User: What surface does this nanobody cover on its target, the Halobacterial output domain-containing protein from Pseudoalteromonas?

Target sequence: MEVRFEKTSIITLESLREPVLSEVSDALYALQAAPNIEALVSVLGDDVELVDDMHFNIAIKLNYQHVAACLKVELKNNEEVIVTLNSYD

Starting nanobody: QVQLQESGGGLVQPGGSLRLSCAASGFDFSDGKMRWYRQAPGEEREFVAFIFLLFDITNYADSVKGRFTISRDNGKNTLYLQMNSLKPEDTAVYFCVAQNYGEPESWGQGTQVTVSS

The predicted pose of the binder on its target:
């Protein structure tokens, strides 16, 4: 899917530290590479949370119980998404 | 196989500038991750700069932010590190690192940067 960023998300990405930076980068690659949500879920599994027909989230987990960030994804059409990145650390 | 060759290191006075180059082969410059690390003698490797090539997103260690700039030229399959306002504490061997998603990191052999009066 074609990924576009909400403007403040770029600032957040440029301030991340490892290991969160690498994990977010890997999730963004998976999102870009997936042709649709079903393919994305097949790759990322339970890290994908469906919110409604137009919205889903990708949890960025550093270990079993720690969610360090979230990609909030809005479907604009069949092939385009807008991503908002929230960092919790 | 990914192969990385750094160049552009040398001896420079404090306050000077250098541009490091990392020529890459066997690596996809459209969507991978690339980094610069440095290592001074007897010390651990230190992160310097990161670029996520797919979205051209960059990140820097606090110690170099505002002085160093990571960039690339896809046509030449080359990563750059522009180093300005160099300090003696920047003295190290600088390594280029590349990673395709789902694969191990590949490291260059390094190029020496020495900042001394």
């Amino acid at each position: 899917m074609e990924v576009r960023f909400e403007k403040t998300s770029i600032i957040t990405l440029e301030s991340l530290r490892e290991p969160v930076l690498s994990e977010v980068s890997d999730a963004l690659y998976a999102l870009q590479a997936a042709p649709n949500i079903e393919a994305l879920v097949s790759v990322l599994g339970d890290d994908v949370e469906l919110v409604d027909d137009m919205h889903f989230n990708i949890a960025i987990k550093l270990n079993y119980q720690h969610v360090a960030a979230c990609l909030k994804v809005e479907l604009k059409n069949n092939e385009e998404v807008i991503v908002t990145l929230n960092s919790y650390d | 196989q990914v192969q990385l060759q750094e160049s552009g290191g040398g001896l420079v006075q404090p306050g000077g500038s250098l541009r490091l180059s990392c020529a890459a082969s066997g690596f996809d410059f459209s969507d991978g991750k690339m980094r610069w690390y440095r290592q001074a003698p007897g010390e651990e490797r230190e992160f310097v700069a990161f670029i996520f090539l797919l979205f051209d997103i960059t990140n820097y260690a606090d110690s170099v932010k505002g002085r160093f700039t990571i960039s690339r030229d896809n046509g030449k399959n080359t990563l750059y590190l522009q180093m300005n306002s160099l300090k003696p504490e920047d003295t190290a061997v600088y390594f280029c690192v590349a990673q395709n998603y789902g694969e191990p990191e590949s490291w260059g052999q390094g190029t020496q940067v020495t900042v001394s009066s």

Expert: It covers a helical face running from target L21 to Q32, the nearby helix and loop from L13 to E18, and strand residues V3 and F5. Numbering is sequential along each chain, with no antibody scheme. Every structure and binding verdict here comes from computation, not experiment. The starting nanobody is our first working design.

User: Binder K33 forms a salt bridge with target D26, F52 rests against target S25, L28 and Y29, and N59 touches target L21 and hydrogen-bonds to the backbone of L13, E14 and L16. Is my colleague right that K33Y+F52L+N59Q should bind more poorly?

Expert: Yes, predicted binding is weaker, and the mutant has no reliable placement on the target. Losing a charge, shrinking a ring and lengthening an amide could each contribute. We keep the starting design.

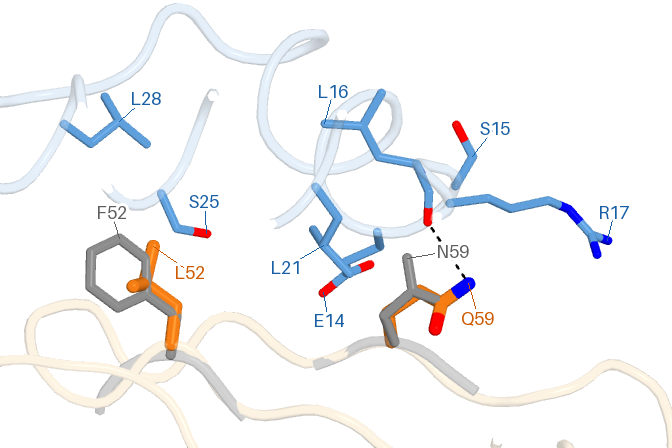
Binder N59Q and F52L near target E14, L16, L21, S25 and L28, with old side chains gray, new ones orange and target residues blue. Each close-up shows one of several predicted models, with close polar atoms joined by dashes; the text counts only contacts that most of the models share.

User: Binder F50 lies against target L21, and L54 against target Y29 and Q32. Does F50W+L54F bind more tightly?

Expert: No, modelled binding is far weaker, with no dependable pose. Both side chains grow, so crowding is plausible, though neither can be singled out.

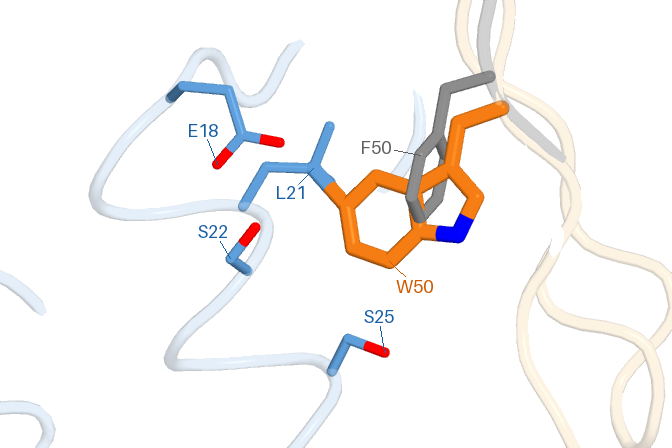
Binder F50W with target E18, L21, S22 and S25.

User: Binder K33 pairs with target D26, while Y101 touches target D26 and Y29. What happens with K33E+Y101D?

Expert: Predicted binding deteriorates sharply, and the complex has no trustworthy arrangement. Both mutations bring negative charge toward target D26, so repulsion is a likely reason.

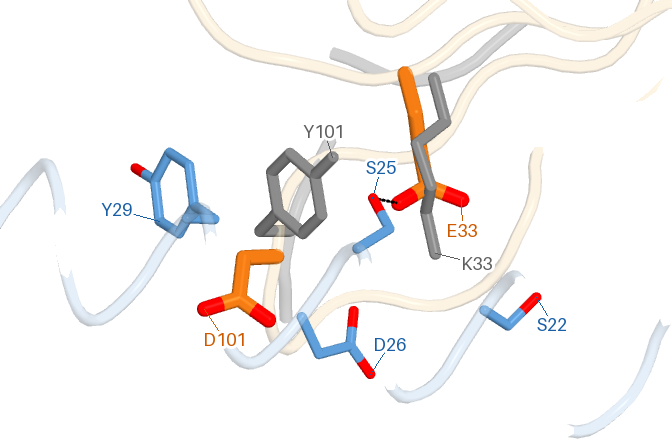
Binder Y101D and K33E with target S22, S25, D26 and Y29.

User: Take those same binder residues beside target D26. True or false: K33F+Y101F makes a weaker binder.

Expert: True, it is predicted to be much weaker, again without a settled pose. Phenylalanine offers neither lysine's charge nor tyrosine's hydroxyl, so I suspect that target D26 lacks a polar partner.

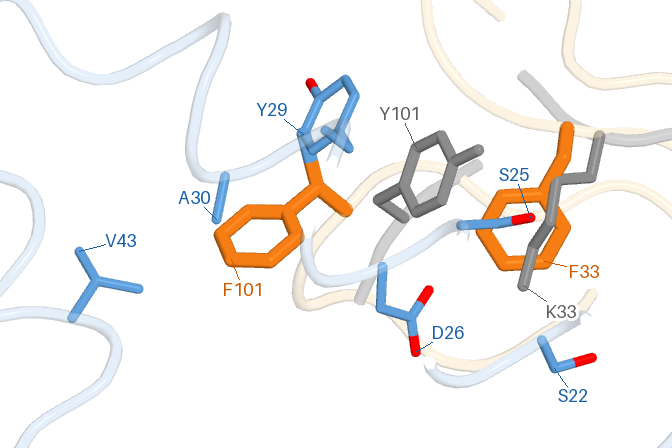
Binder Y101F and K33F with target S22, D26, Y29 and A30.

User: Binder G102, in CDR3, makes no steady contact with the target. My colleague expects G102R to bind more poorly. Do the predictions agree?

Expert: No, they favor stronger binding. R102 hydrogen-bonds to the backbone of target V43, and binder Y101 gains contact with target A30. Arginine's reach probably extends the interface, and its charge may suit this acidic target. G102R joins the working design.

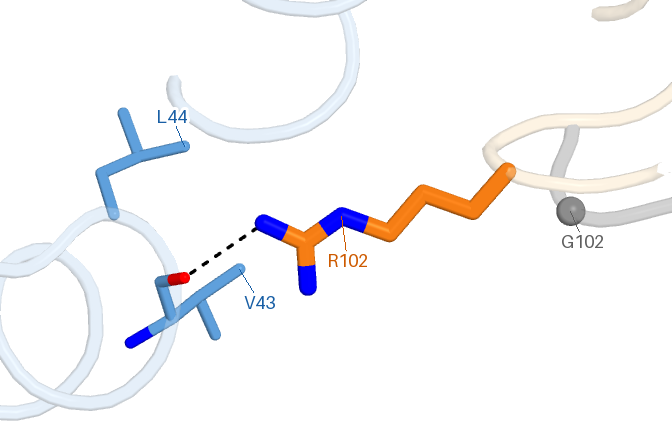
Binder G102R with target V43 and L44.

User: Binder Y101 now touches target D26, Y29 and A30. Does Y101R bind more tightly than the working design?

Expert: No, computed binding is far weaker. R101 retains only target Y29, and binder R102 loses its bond to target V43, although binder K33 picks up target S22. The tyrosine ring probably supplies a fit against the helix that positive charge cannot replace.

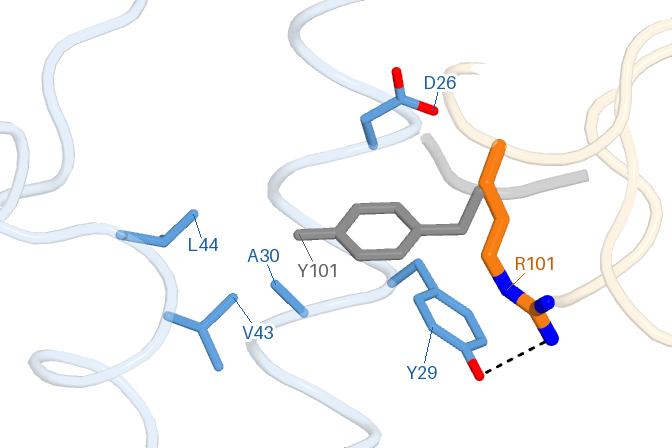
Binder Y101R with target D26, Y29, A30 and V43.

User: In CDR2, binder F50 meets target L21, F55 meets target V3, F5 and Q32, and I57 meets target L13. What does F50L+F55I+I57F do?

Expert: Binding is expected to fall steeply, and no convincing pose emerges. All these side chains remain hydrophobic, which suggests that shape matters too.

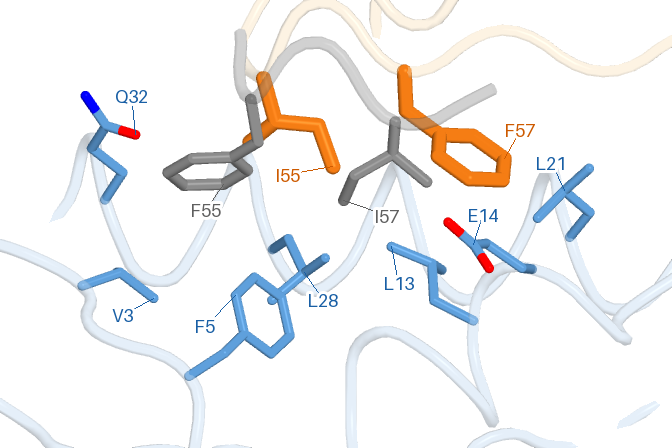
Binder I57F and F55I with target V3, F5, L13 and Q32.

User: Binder F55 touches target V3, F5 and Q32, T58 grazes target E14, and R102 bonds to target V43. True or false: F55M+T58L+R102W weakens binding.

Expert: True, the prediction is weaker. M55 touches target V3, F5 and L28, while L58 still only brushes target E14. W102 trades the hydrogen bond for contact with target D26, Y29 and A30, and binder Y101 loses A30. The new packing apparently does not repay what is lost, but the mutations cannot be judged separately.

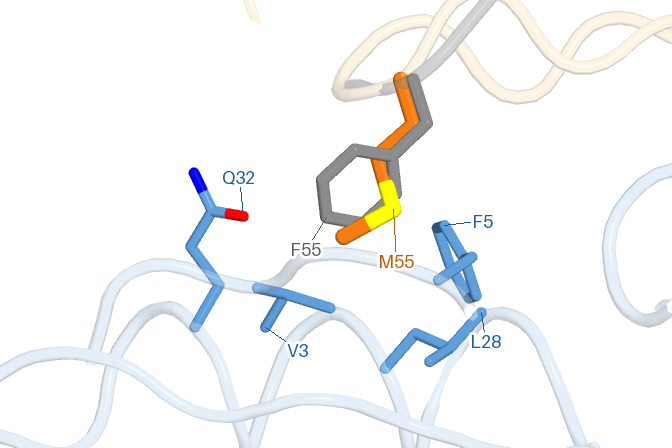
Binder F55M with target V3, F5, L28 and Q32.

User: Consider binder F55 alone, against target V3, F5 and Q32. Is F55T a poorer binder, as my colleague thinks?

Expert: Yes, as modelled. T55 reaches only target F5. Binder F52 exchanges target Y29 for L13 and L21, and binder R35 and Y101 lose their links to target S22 and A30, respectively. Threonine is probably too small to span strand and helix as the ring does.

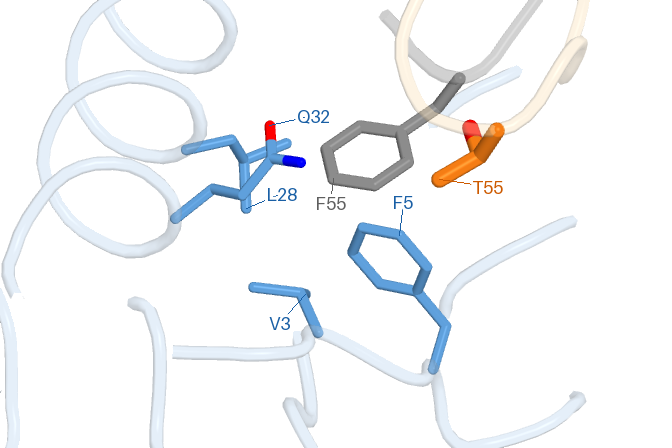
Binder F55T with target V3, F5, L28 and Q32.

User: Binder K33 touches target S25 and pairs with D26, and F50 covers target L21. Is binding tighter with K33I+F50G?

Expert: No, it is predicted to be far weaker, and the binder's position is uncertain. Isoleucine cannot form the salt bridge and glycine has no side chain to cover the leucine, so either could be costly.

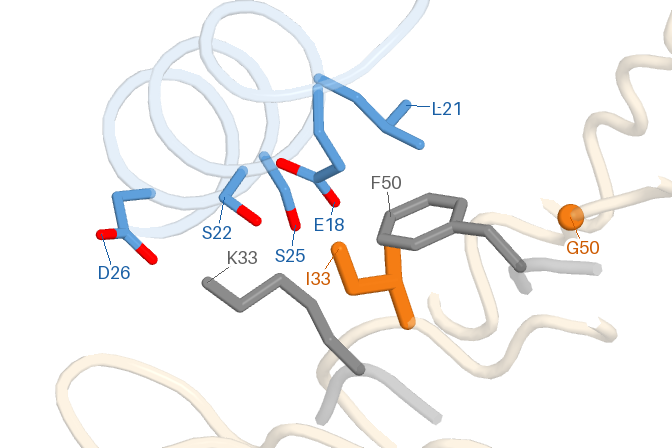
Binder K33I and F50G with target L21, S22, S25 and D26.

User: Binder F50 contacts target L21, L54 contacts target Y29 and Q32, and T58 skims target E14. What happens with F50V+L54Y+T58H?

Expert: Predicted binding drops greatly, leaving no credible pose to inspect. Valine might leave a gap and tyrosine might crowd the helix, but both ideas are conjecture.

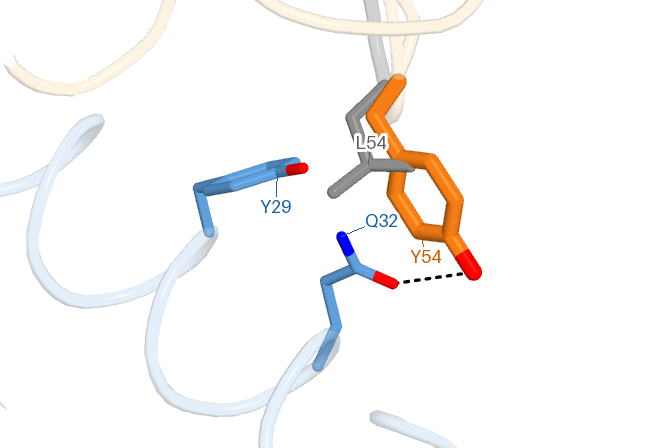
Binder L54Y with target Y29 and Q32.

User: Binder I57 sits against target L13. True or false: I57F by itself makes a weaker binder.

Expert: False, predicted binding barely shifts. F57 touches the same leucine, so there seems to be room for either hydrophobic side chain. The earlier loss with F50L+F55I+I57F therefore probably involves the other mutations. The working design keeps I57.

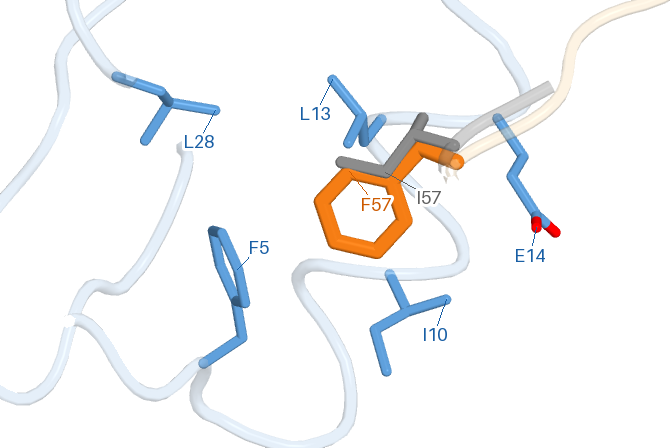
Binder I57F with target F5, L13 and L28.

User: Binder F52 lies across target S25, L28 and Y29. My colleague believes F52Q binds more poorly. Is that so?

Expert: Yes, your colleague matches the prediction. Q52 keeps only target S25. A flexible polar amide probably covers this largely hydrophobic stretch less well than a broad ring.

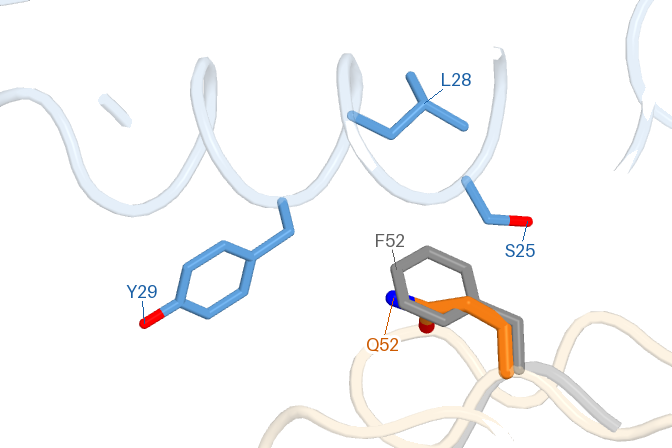
Binder F52Q with target S25, L28 and Y29.

User: Binder D28 has no steady target contact, K33 meets target S25 and D26, and Y101 meets target D26, Y29 and A30. Does D28T+K33F+Y101F bind more tightly?

Expert: No, modelled binding is much weaker, and the pose shifts. F33 lands on target L21 and F101 on target L21 and S25, while T28 still makes no steady contact. Binder R35 loses its salt bridge to target E18 and its hydrogen bond to S22. The new rings seem to favor hydrophobic surface over the acidic D26.

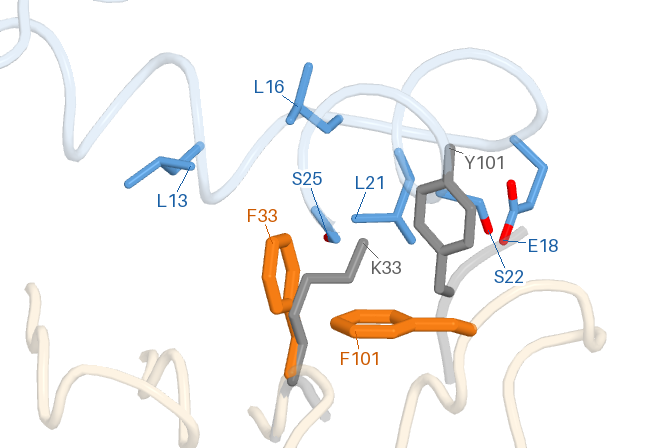
Binder Y101F and K33F near target L21, S22 and S25, with the old binder laid onto the new pose.

User: Binder F55 contacts target V3, F5 and Q32, while N59 touches target L21 and bonds to the backbone of E14 and L16. What is the effect of F55E+N59F?

Expert: Binding is computed to deteriorate severely, with no well-defined pose. A charge faces a hydrophobic patch, and a ring replaces an amide that bonded to backbone. Either mismatch could be responsible.

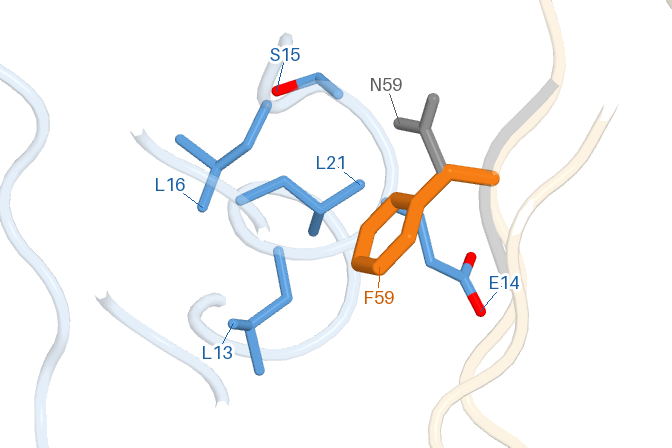
Binder N59F near target L13, E14, L16 and L21, with the mutant laid onto the earlier design's pose.

User: Binder D31 touches target Y29, and L54 touches target Y29 and Q32. True or false: D31N+L54F weakens binding.

Expert: True, and the predicted loss is large. N31 stays on target Y29, but F54 keeps only Q32. Binder Y101 loses target A30, and R102 loses target V43. The mutants with a ring at binder position 54 have all fared badly, hinting at limited room, though each also carries other mutations.

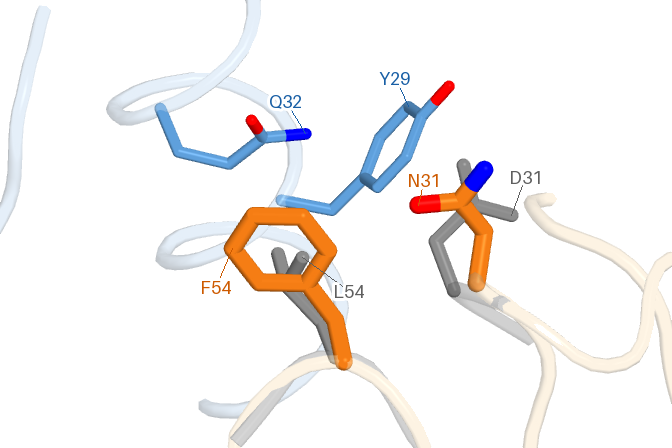
Binder L54F and D31N with target Y29 and Q32.

User: Binder D31 rests on target Y29, and L53 has no steady target contact. Is my colleague right to expect poorer binding from D31T+L53P?

Expert: No, predicted binding is stronger. T31 keeps target Y29, and P53 just brushes target S25. Binder K33 gains target S22, F50 gains S25, and F52 swaps Y29 for L13, while binder R35 loses its bond to target S22 and Y101 loses A30. Proline may stiffen CDR2, and removing an acid may help, but their effects are not separable. Both mutations enter the working design.

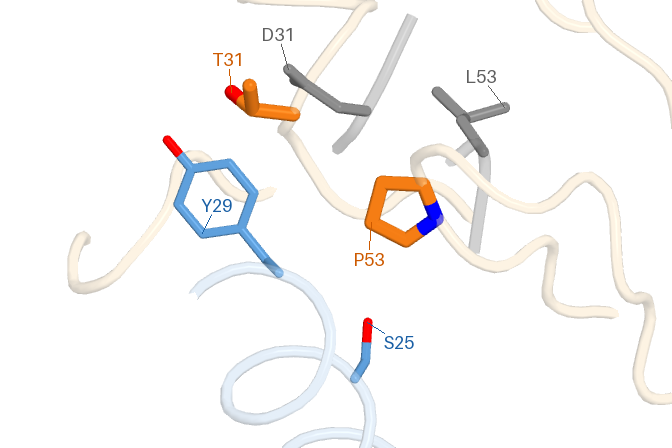
Binder D31T and L53P with target S25 and Y29.

User: Binder K33 now touches target S22 and S25 and pairs with D26, while F55 covers target V3, F5, L28 and Q32. Does K33R+F55H bind more tightly?

Expert: No, the prediction is far weaker. R33 keeps the salt bridge and adds hydrogen bonding to target S22. H55 bonds to the backbone of target V3 and touches F5, but gives up L28 and Q32, and binder L54 moves from target Y29 to V3. Lost packing may outweigh the new bonds, though arginine could share the blame.

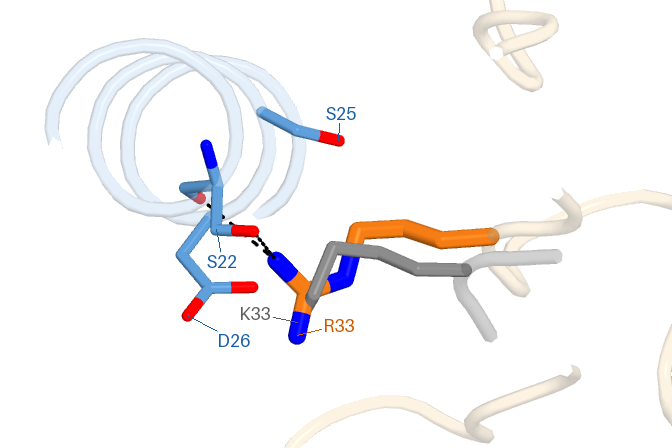
Binder K33R with target S22, S25 and D26.

User: Binder D28, N100 and E103 all lack steady target contacts. What happens with D28T+N100Q+E103G?

Expert: Predicted binding improves. The new residues make no steady contacts either, but binder R35 regains its bond to target S22, Y101 regains target A30, and the backbone of binder R102 bonds to target D26. The effect looks indirect, perhaps through less negative charge or a resettled CDR3, and no single mutation can be credited. All are carried forward.

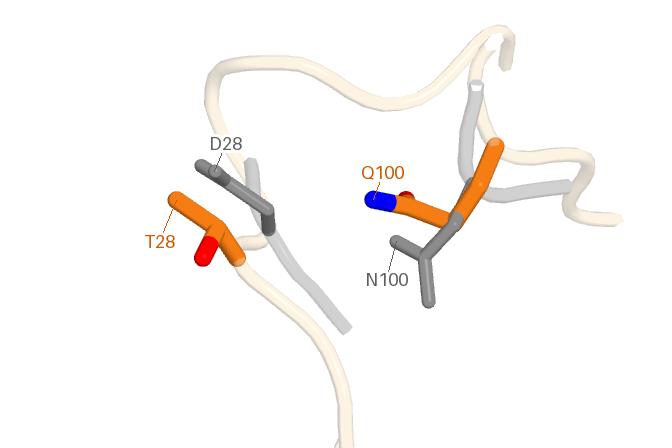
Binder D28T and N100Q, with no target residue close enough to be drawn.

User: Which design is best overall?

Expert: It is this working design, D28T+D31T+L53P+N100Q+G102R+E103G. It is predicted to bind far better than the start, with a confidently modelled interface.

Final sequence: QVQLQESGGGLVQPGGSLRLSCAASGFTFSTGKMRWYRQAPGEEREFVAFIFPLFDITNYADSVKGRFTISRDNGKNTLYLQMNSLKPEDTAVYFCVAQQYRGPESWGQGTQVTVSS

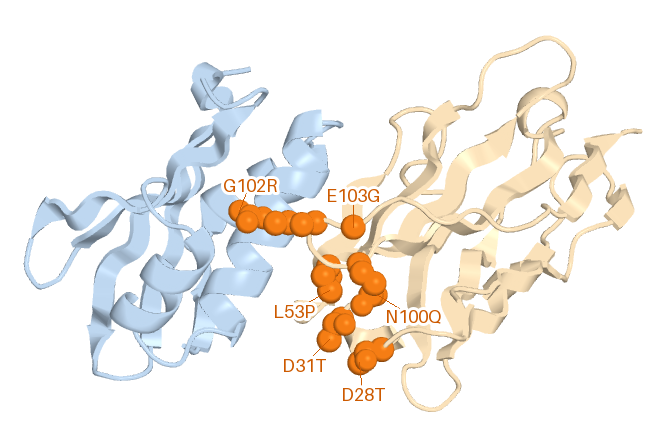
The whole final complex, with the target pale blue, the binder pale orange and side chains that differ from the start as orange spheres.

User: What does this target want from a binder?

Expert: The predictions favor a hydrophobic CDR2 center with well-matched shapes. Binder F55 spans target V3, F5, L28 and Q32, and F52 covers target L13, L21, S25 and L28. Both seem to need their large nonpolar rings. Binder F50 over target L21 and L54 beside target Y29 also look worth keeping, although they are changed only in combinations. Binder position 57 accepts isoleucine or phenylalanine.

Around that center, the predictions favor positive partners for the target's acids, with binder K33 at target D26 and R35 at target E18. Binder N59 offers a short amide to the target backbone around L13 to L16, and binder D62 pairs with target R17. In CDR3, they favor tyrosine at 101, against target D26, Y29 and A30, and arginine at 102. Proline at binder position 53 and fewer acids at the edges accompany gains, but only alongside other mutations.

They argue against acids facing target D26, giving up the binder's lysine there, shrinking or making polar its central phenylalanines, and placing a ring at binder position 54. Extra hydrogen bonds do not appear to make up for a poorer fit.